Side-chain swaps in a minibinder against a bacterial SHSP domain-containing protein

The binder covers a surface of loops and strands on the target, a bacterial small heat shock protein (SHSP) domain-containing protein. This surface mixes hydrophobic side chains with arginines and glutamates.

Target sequence: MPVIDERLSSPAHTSEHDPSNIFPESQVYLCSQASRLRVNETVWHPPTDVYETSDCYFVKIELGGVVREEILVTYEDGILAFRGRRSNTCSVNKIRYRQAEIKYGLFEVCLRLPDDVDINGIRVSYSNGFLEAALPKQRDRLTQTTRVAIQIG

Starting binder, 69 residues: MKKYLKKIEESGYEIPAIAYHYILKMEDFPERKEYYKGYREEAEENLKNMPKEQQEFFNKLLKELEEEQ

Structure prediction before any mutation:
Amino acid sequence: MPVIDERLSSPAHTSEHDPSNIFPESQVYLCSQASRLRVNETVWHPPTDVYETSDCYFVKIELGGVVREEILVTYEDGILAFRGRRSNTCSVNKIRYRQAEIKYGLFEVCLRLPDDVDINGIRVSYSNGFLEAALPKQRDRLTQTTRVAIQIG
Amino acid sequence: MKKYLKKIEESGYEIPAIAYHYILKMEDFPERKEYYKGYREEAEENLKNMPKEQQEFFNKLLKELEEEQ
Repeated sequence: MPVIDERLSSPAHTSEHDPSNIFPESQVYLCSQASRLRVNETVWHPPTDVYETSDCYFVKIELGGVVREEILVTYEDGILAFRGRRSNTCSVNKIRYRQAEIKYGLFEVCLRLPDDVDINGIRVSYSNGFLEAALPKQRDRLTQTTRVAIQIG
Repeated sequence: MKKYLKKIEESGYEIPAIAYHYILKMEDFPERKEYYKGYREEAEENLKNMPKEQQEFFNKLLKELEEEQ
């Protein structure tokens, strides 16, 4: 079956058509921390903005309806990863959807970080349905951190 | 790479995503295990769909992980 239109077959999770990607080495769509592990299910990718100032990079993830303690944030080998699960908590029985766009189940956001991030200074918060991370820039090359799990404030 | 994920890597077995997430969470924040009960239950259900040898491997691994807590 021929592909009718690349735009129709390219979900929003791809940014192949955006040459101005602020964080091109940190594109999220690869689960690089599992590169030696075979994982047999797909996960969904919440909408994510990455932006910066002179002193800091910021990550903002739209992620309503998640229990904060179920969100795991880790850094390993250049990759900052946000992982969790959003459950559909609808309390009514068997409904007929007229429109169903909200994604549920396991989610994942993986970002390859630039070399100038102070890993030990990373701060993450979850509030009002947004997961926000501040990634301070550093002047000096840091001593390597192999892996760290980051608390959410 | 943490201990249990390394064991899975060495096995060559494909892991269900829910079990992978559960292991990650338990290795880093075992004190939050009450929040992961749904993950554990779903992981167990997904493991039942695997070949028996792989079920035994993952069940043993999860038990060891939980006993370290």

All structures and binding effects described here come from computational prediction, not laboratory tests. Each variant is built on and compared with the working design, the best one so far.

(1) I18V+K25F is likely an improvement. Both swaps lie in binder helix 2, where Val18 keeps isoleucine's contact with target Leu106. Phe25 gives up lysine's hydrogen bond to the target Glu70 backbone but adds Ile71 to its packing against Glu70 and Leu72. Binder Tyr39 now bonds to that backbone. A ring plausibly suits this partly hydrophobic patch, though neither swap is isolated. Both carry forward.

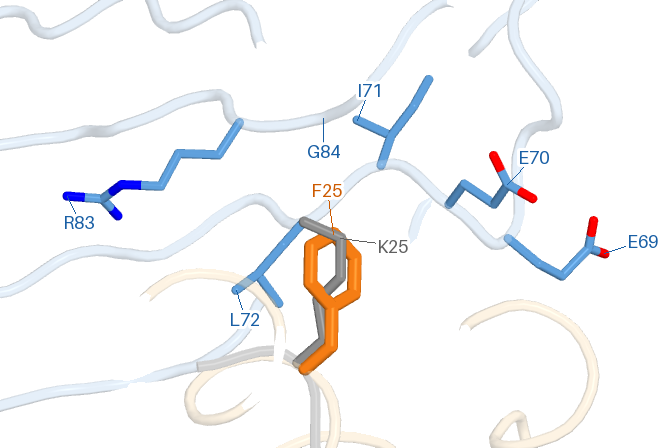
K25F beside target Glu70, Ile71 and Leu72, with the old side chain gray, the new one orange and target residues blue. Dashes in these pictures mark polar contacts in a single prediction; some don't hold up in repeat predictions, and the text doesn't count them.

(2) E9R+Y13E+R32Y is predicted to bind far worse than the working design, and no reliable pose emerges. Binder Glu9, in helix 1, and loop residue Tyr13 only graze target Arg36 to Arg38, while loop residue Arg32 hydrogen-bonds to target Gln151. An arginine at position 9 might be repelled by target Arg36.

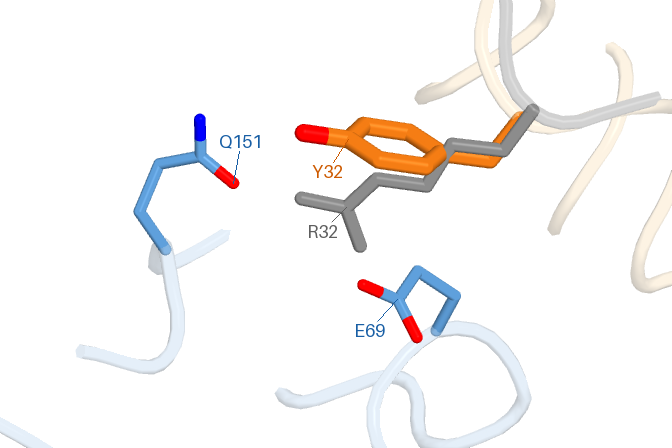
R32Y near target Glu69 and Gln151, with the variant laid onto the earlier pose.

(3) For Y20I+R32E, predicted affinity declines steeply, and the binder's placement is uncertain. Tyr20, in helix 2, packs against target Leu37 and Val39, which isoleucine may not reach. Glu32 would put a negative charge where arginine lay against target Glu69.

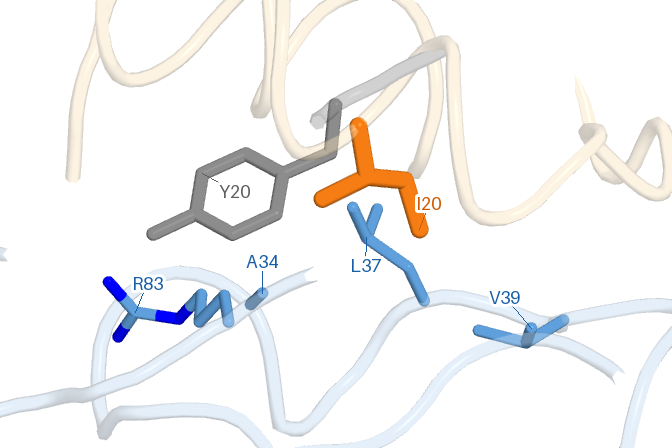
Y20I near target Leu37 and Val39.

(4) With K2E+P16N, binding is expected to go down. Binder Lys2 sits near the like charge of target Arg147, and loop residue Pro16 brushes target Asn40. Glutamate looks a better electrostatic match, so these contacts do not explain the decline, and there is no dependable pose to inspect.

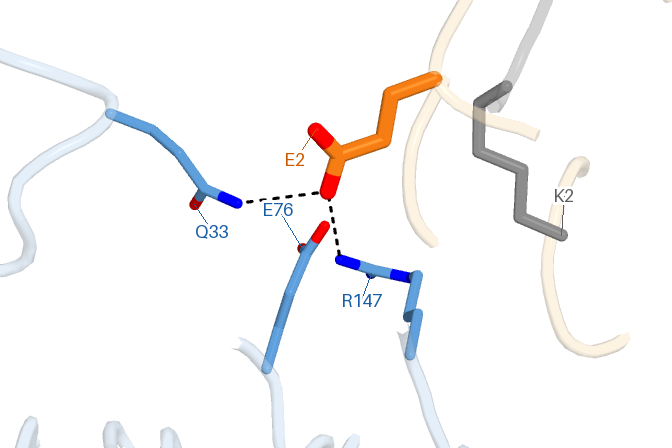
K2E near target Arg147.

(5) The binder is changed by A17I+L24F, and severe impairment is predicted. In helix 2, Ala17 lightly touches target Val39, Asn40 and Leu106, while Leu24 rests on target Leu72 and Arg83. Larger side chains may crowd this face, but the modelled complex is too uncertain to confirm it.

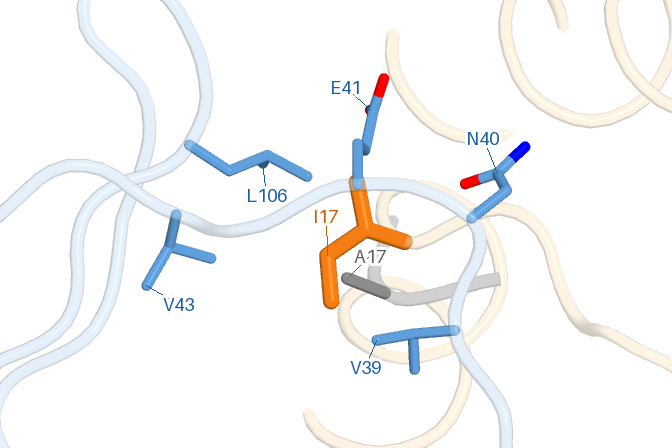
A17I near target Val39, Asn40 and Leu106.

(6) K2R+L24F+R32Y is predicted to be strongly affinity-lowering, with no credible docking. Arg2 retains the positive charge that faced target Arg147, and rings replace the binder's Leu24, beside target Leu72, and Arg32, beside target Glu69. Both ring swaps recur from earlier losses, but always in combination.

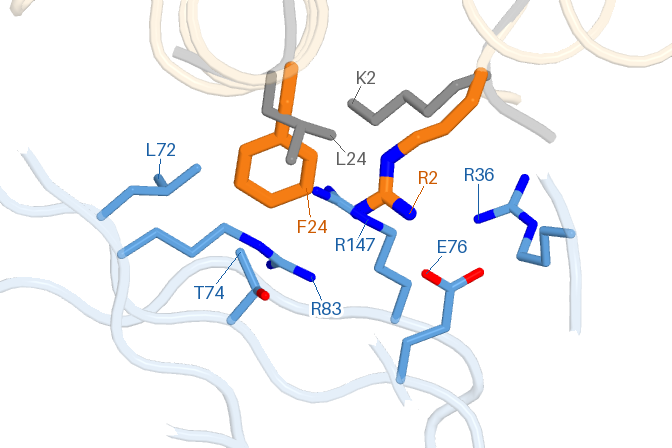
L24F and K2R near target Leu72, Arg83 and Arg147, with the variant laid onto the earlier pose.

(7) A17F+H21F+F25L is likely a setback, and its pose is unresolved. Along helix 2, it adds bulk near target Val39, removes the polar histidine that lay on target Arg83 and Leu106, and trims the ring covering target Glu70 to Leu72. Any of these could be responsible.

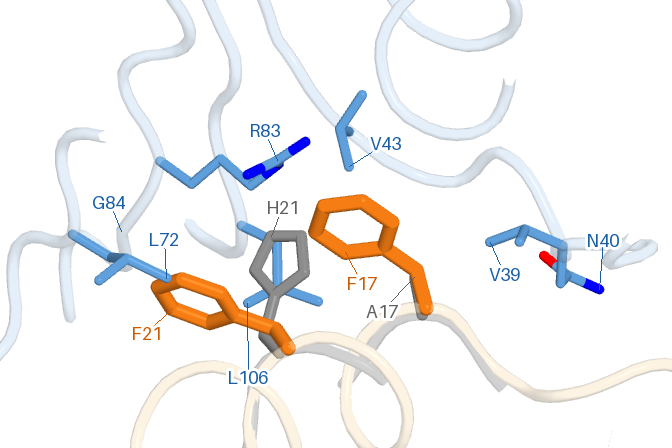
A17F and H21F near target Val39, Arg83 and Leu106.

(8) H21N+Y39W is predicted to bind better than the working design. Asn21 keeps target Leu106 and trades Arg83 for Arg85, whose charged group could suit a small polar neighbor. In helix 3, Trp39 lacks tyrosine's hydroxyl, loses its hydrogen bonds to the target backbone and packs only on Glu70. Binder Glu9 gains a hydrogen bond to the target Arg36 backbone. These mixed changes do not clearly explain the gain. Both swaps are kept.

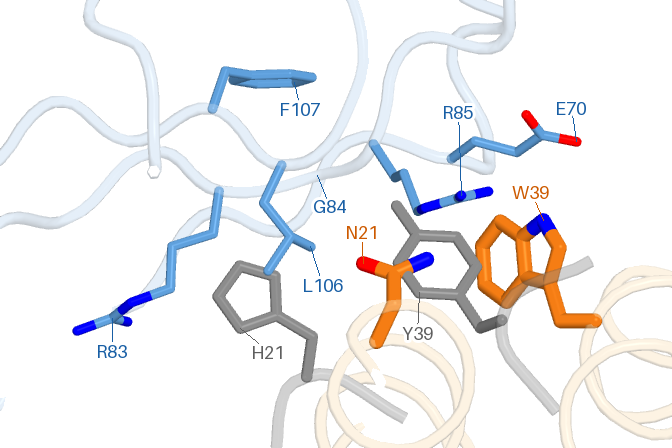
H21N and Y39W near target Glu70, Arg83, Arg85 and Leu106.

(9) For D28Q, predicted affinity improves. Asp28, in helix 2, forms a salt bridge with target Arg147 and touches Ala149. Gln28 instead packs on target Leu72 and Thr74, and binder Tyr35 gains a hydrogen bond to target Glu70. The longer, neutral side chain appears to fit this strand well enough to outweigh the lost ion pair. It joins the working design.

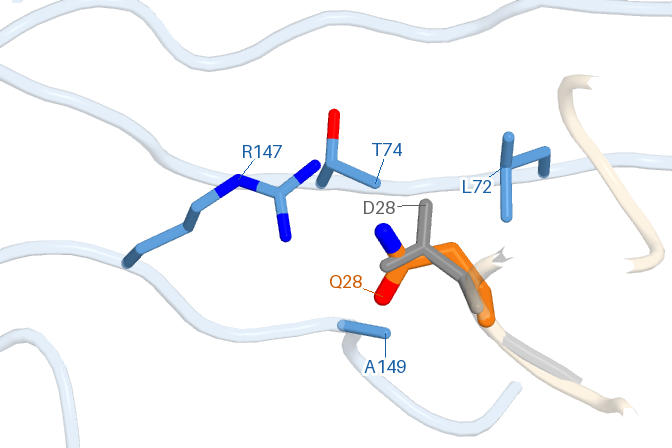
D28Q near target Leu72, Thr74, Arg147 and Ala149.

(10) With I15Y+Q28R, binding is expected to fall sharply, and the binder finds no convincing position. Loop residue Ile15 makes backbone hydrogen bonds with target Arg38 and Asn40 and packs on Val39. Tyrosine may disturb that pairing, while Arg28 would bring positive charge near target Arg147.

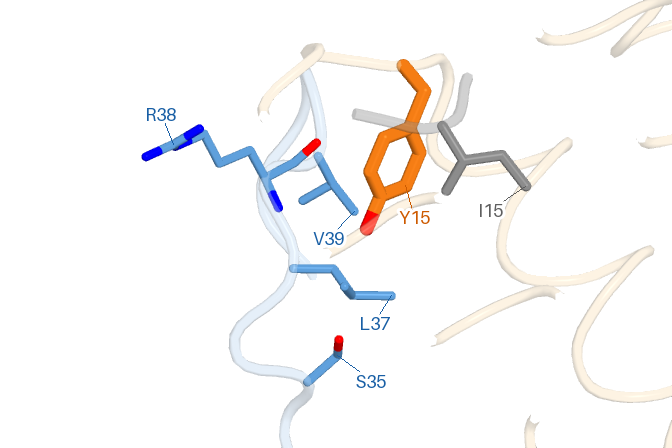
I15Y near target Leu37, Arg38 and Val39.

(11) The binder is changed by I15F alone, and the predicted impairment is large. Phe15 keeps the backbone bond to target Arg38 but loses both the bond to Asn40 and the packing on Val39. Isoleucine's branched shape, which favors an extended backbone, seems to matter more than hydrophobicity alone.

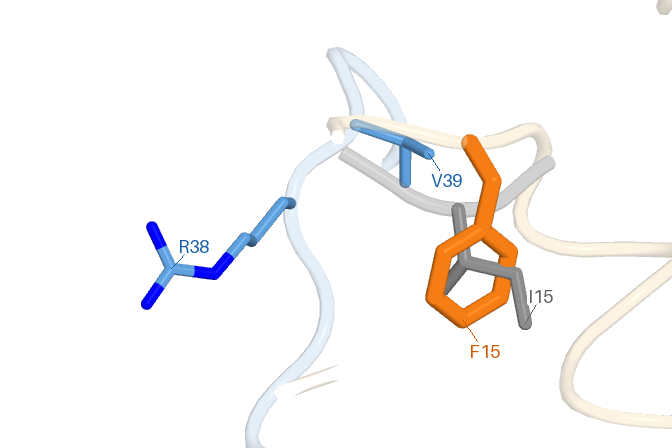
I15F beside target Arg38 and Val39.

(12) F25N+Q28S is modelled as strongly affinity-lowering, without a trustworthy pose. Binder Phe25 spans target Glu70, Ile71, Leu72 and Gly84, and Gln28 adjoins it on Leu72 and Thr74. Two shorter polar side chains probably leave this patch poorly covered.

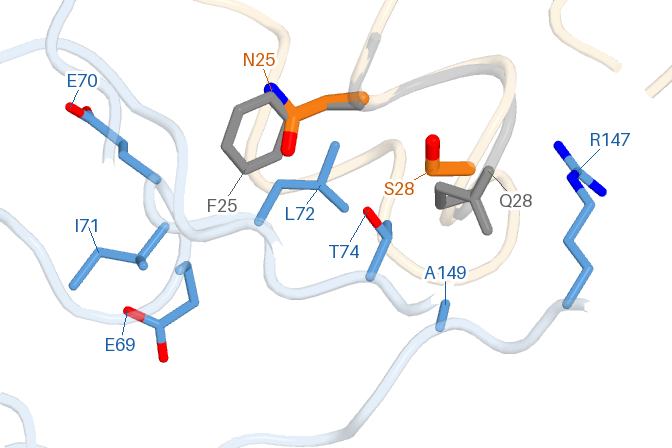
F25N and Q28S near target Glu70, Ile71, Leu72 and Thr74.

(13) R32Y alone is likely a major setback. Binder Arg32 by now only skims target Glu69. Tyr32 hydrogen-bonds to target Gln151, but binder Tyr35 loses its bond and packing with target Glu70. The ring may unsettle the start of helix 3, and it may also have contributed to the losses in variants 2 and 6.

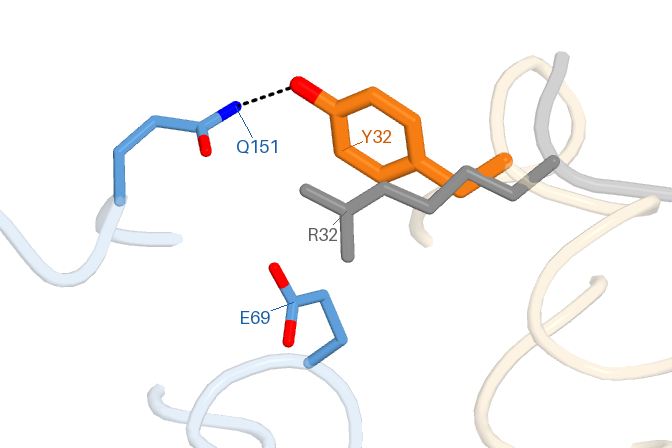
R32Y near target Glu69 and Gln151.

(14) I15S+N21W+F25L is predicted to bind far worse than the working design. The pose shifts, and Ser15 pairs with the backbone of target Arg36 and Arg38, abandoning Asn40 and Val39. Trp21 trades target Arg85 for Arg83, and Leu25 retains only target Leu72. Both the loop pairing and the helix 2 packing appear compromised.

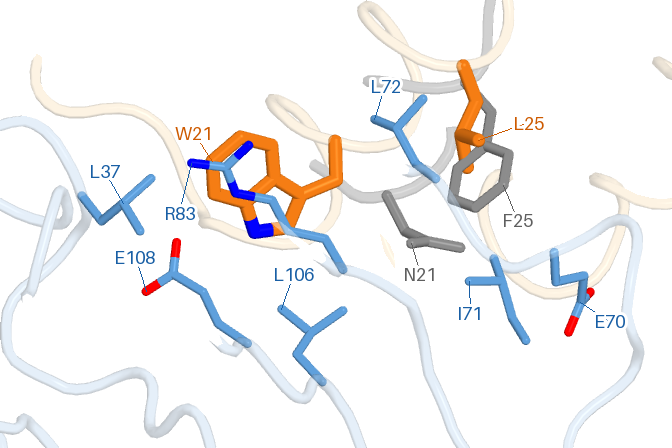
N21W and F25L near target Leu72, Arg83 and Leu106.

(15) For F25K+Y35F, predicted affinity drops heavily, leaving the binding mode undefined. Lysine returns in place of the ring over target Glu70 to Leu72, and Phe35, in helix 3, lacks the hydroxyl that bonds to target Glu70. The result is consistent with a preference for phenylalanine at position 25, without isolating it.

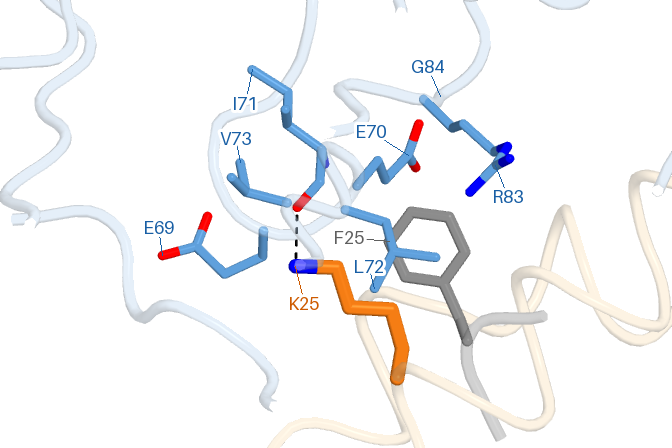
F25K near target Glu70, Ile71, Leu72 and Gly84.

(16) With I8V+F29L+R32N, binding is expected to go up. The smaller residues keep their partners: Val8 in helix 1 meets target Leu37, and in the loop Leu29 meets target Leu72 while Asn32 grazes Glu69. Binder Val18 and Leu24 gain packing on target Arg85 and Leu72, respectively, perhaps because helix 2 settles closer. Binder Tyr35 lets go of target Glu70, so that loss alone is unlikely to explain variants 13 and 15. All three swaps are retained.

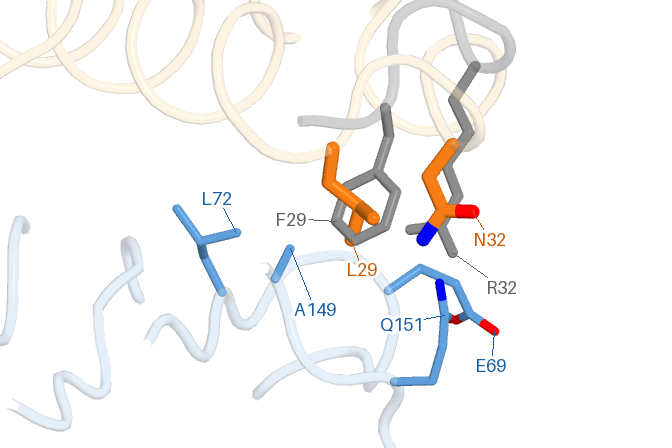
F29L and R32N near target Glu69 and Leu72.

(17) The binder is changed by E9R+E14K+Y35G. A large impairment is predicted, with no secure pose. Binder Glu9 packs on target Leu37, and loop residue Glu14 on target Arg38 and Asn40, so both charge reversals face an arginine-bearing stretch and may be repelled. Glycine also removes Tyr35's contact with target Glu69 and could loosen helix 3.

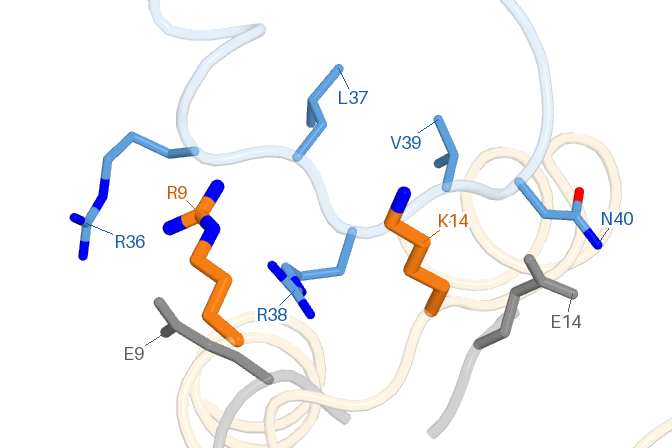
E14K and E9R near target Arg36, Leu37, Arg38 and Asn40.

The best design overall is variant 16, which carries I8V+I18V+H21N+K25F+D28Q+F29L+R32N+Y39W. It is predicted to bind far better than the starting binder, and its interface is modelled with confidence.

Final binder: MKKYLKKVEESGYEIPAVAYNYILFMEQLPENKEYYKGWREEAEENLKNMPKEQQEFFNKLLKELEEEQ

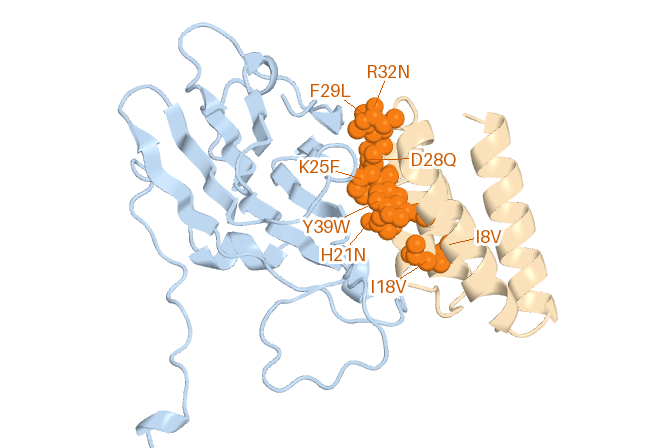
The final complex, with the target pale blue, the binder pale orange and side chains that differ from the start as orange spheres.

The predictions favor a binder that holds two main regions. Along target Leu37 to Asn40, they favor backbone pairing through Ile15, with Val8 and Tyr20 supplying hydrophobic cover and Glu9 and Glu14 remaining acidic. Around target Leu72, they favor aromatic Phe25, aliphatic Leu24 and Leu29, and neutral Gln28. Between these regions, compact Ala17, Val18 and Asn21 meet target Leu106 and Arg85, and binder Glu42 forms a salt bridge with Arg85. Tyr35 and Trp39 flank target Glu69 and Glu70.

The clearest swaps to avoid, each predicted to be harmful alone, are phenylalanine at binder position 15 and tyrosine at 32. Combined swaps give weaker evidence against added bulk at 17, 21 and 24, positive charge at 9, 14 and 28, and removal of the rings at 20 and 25.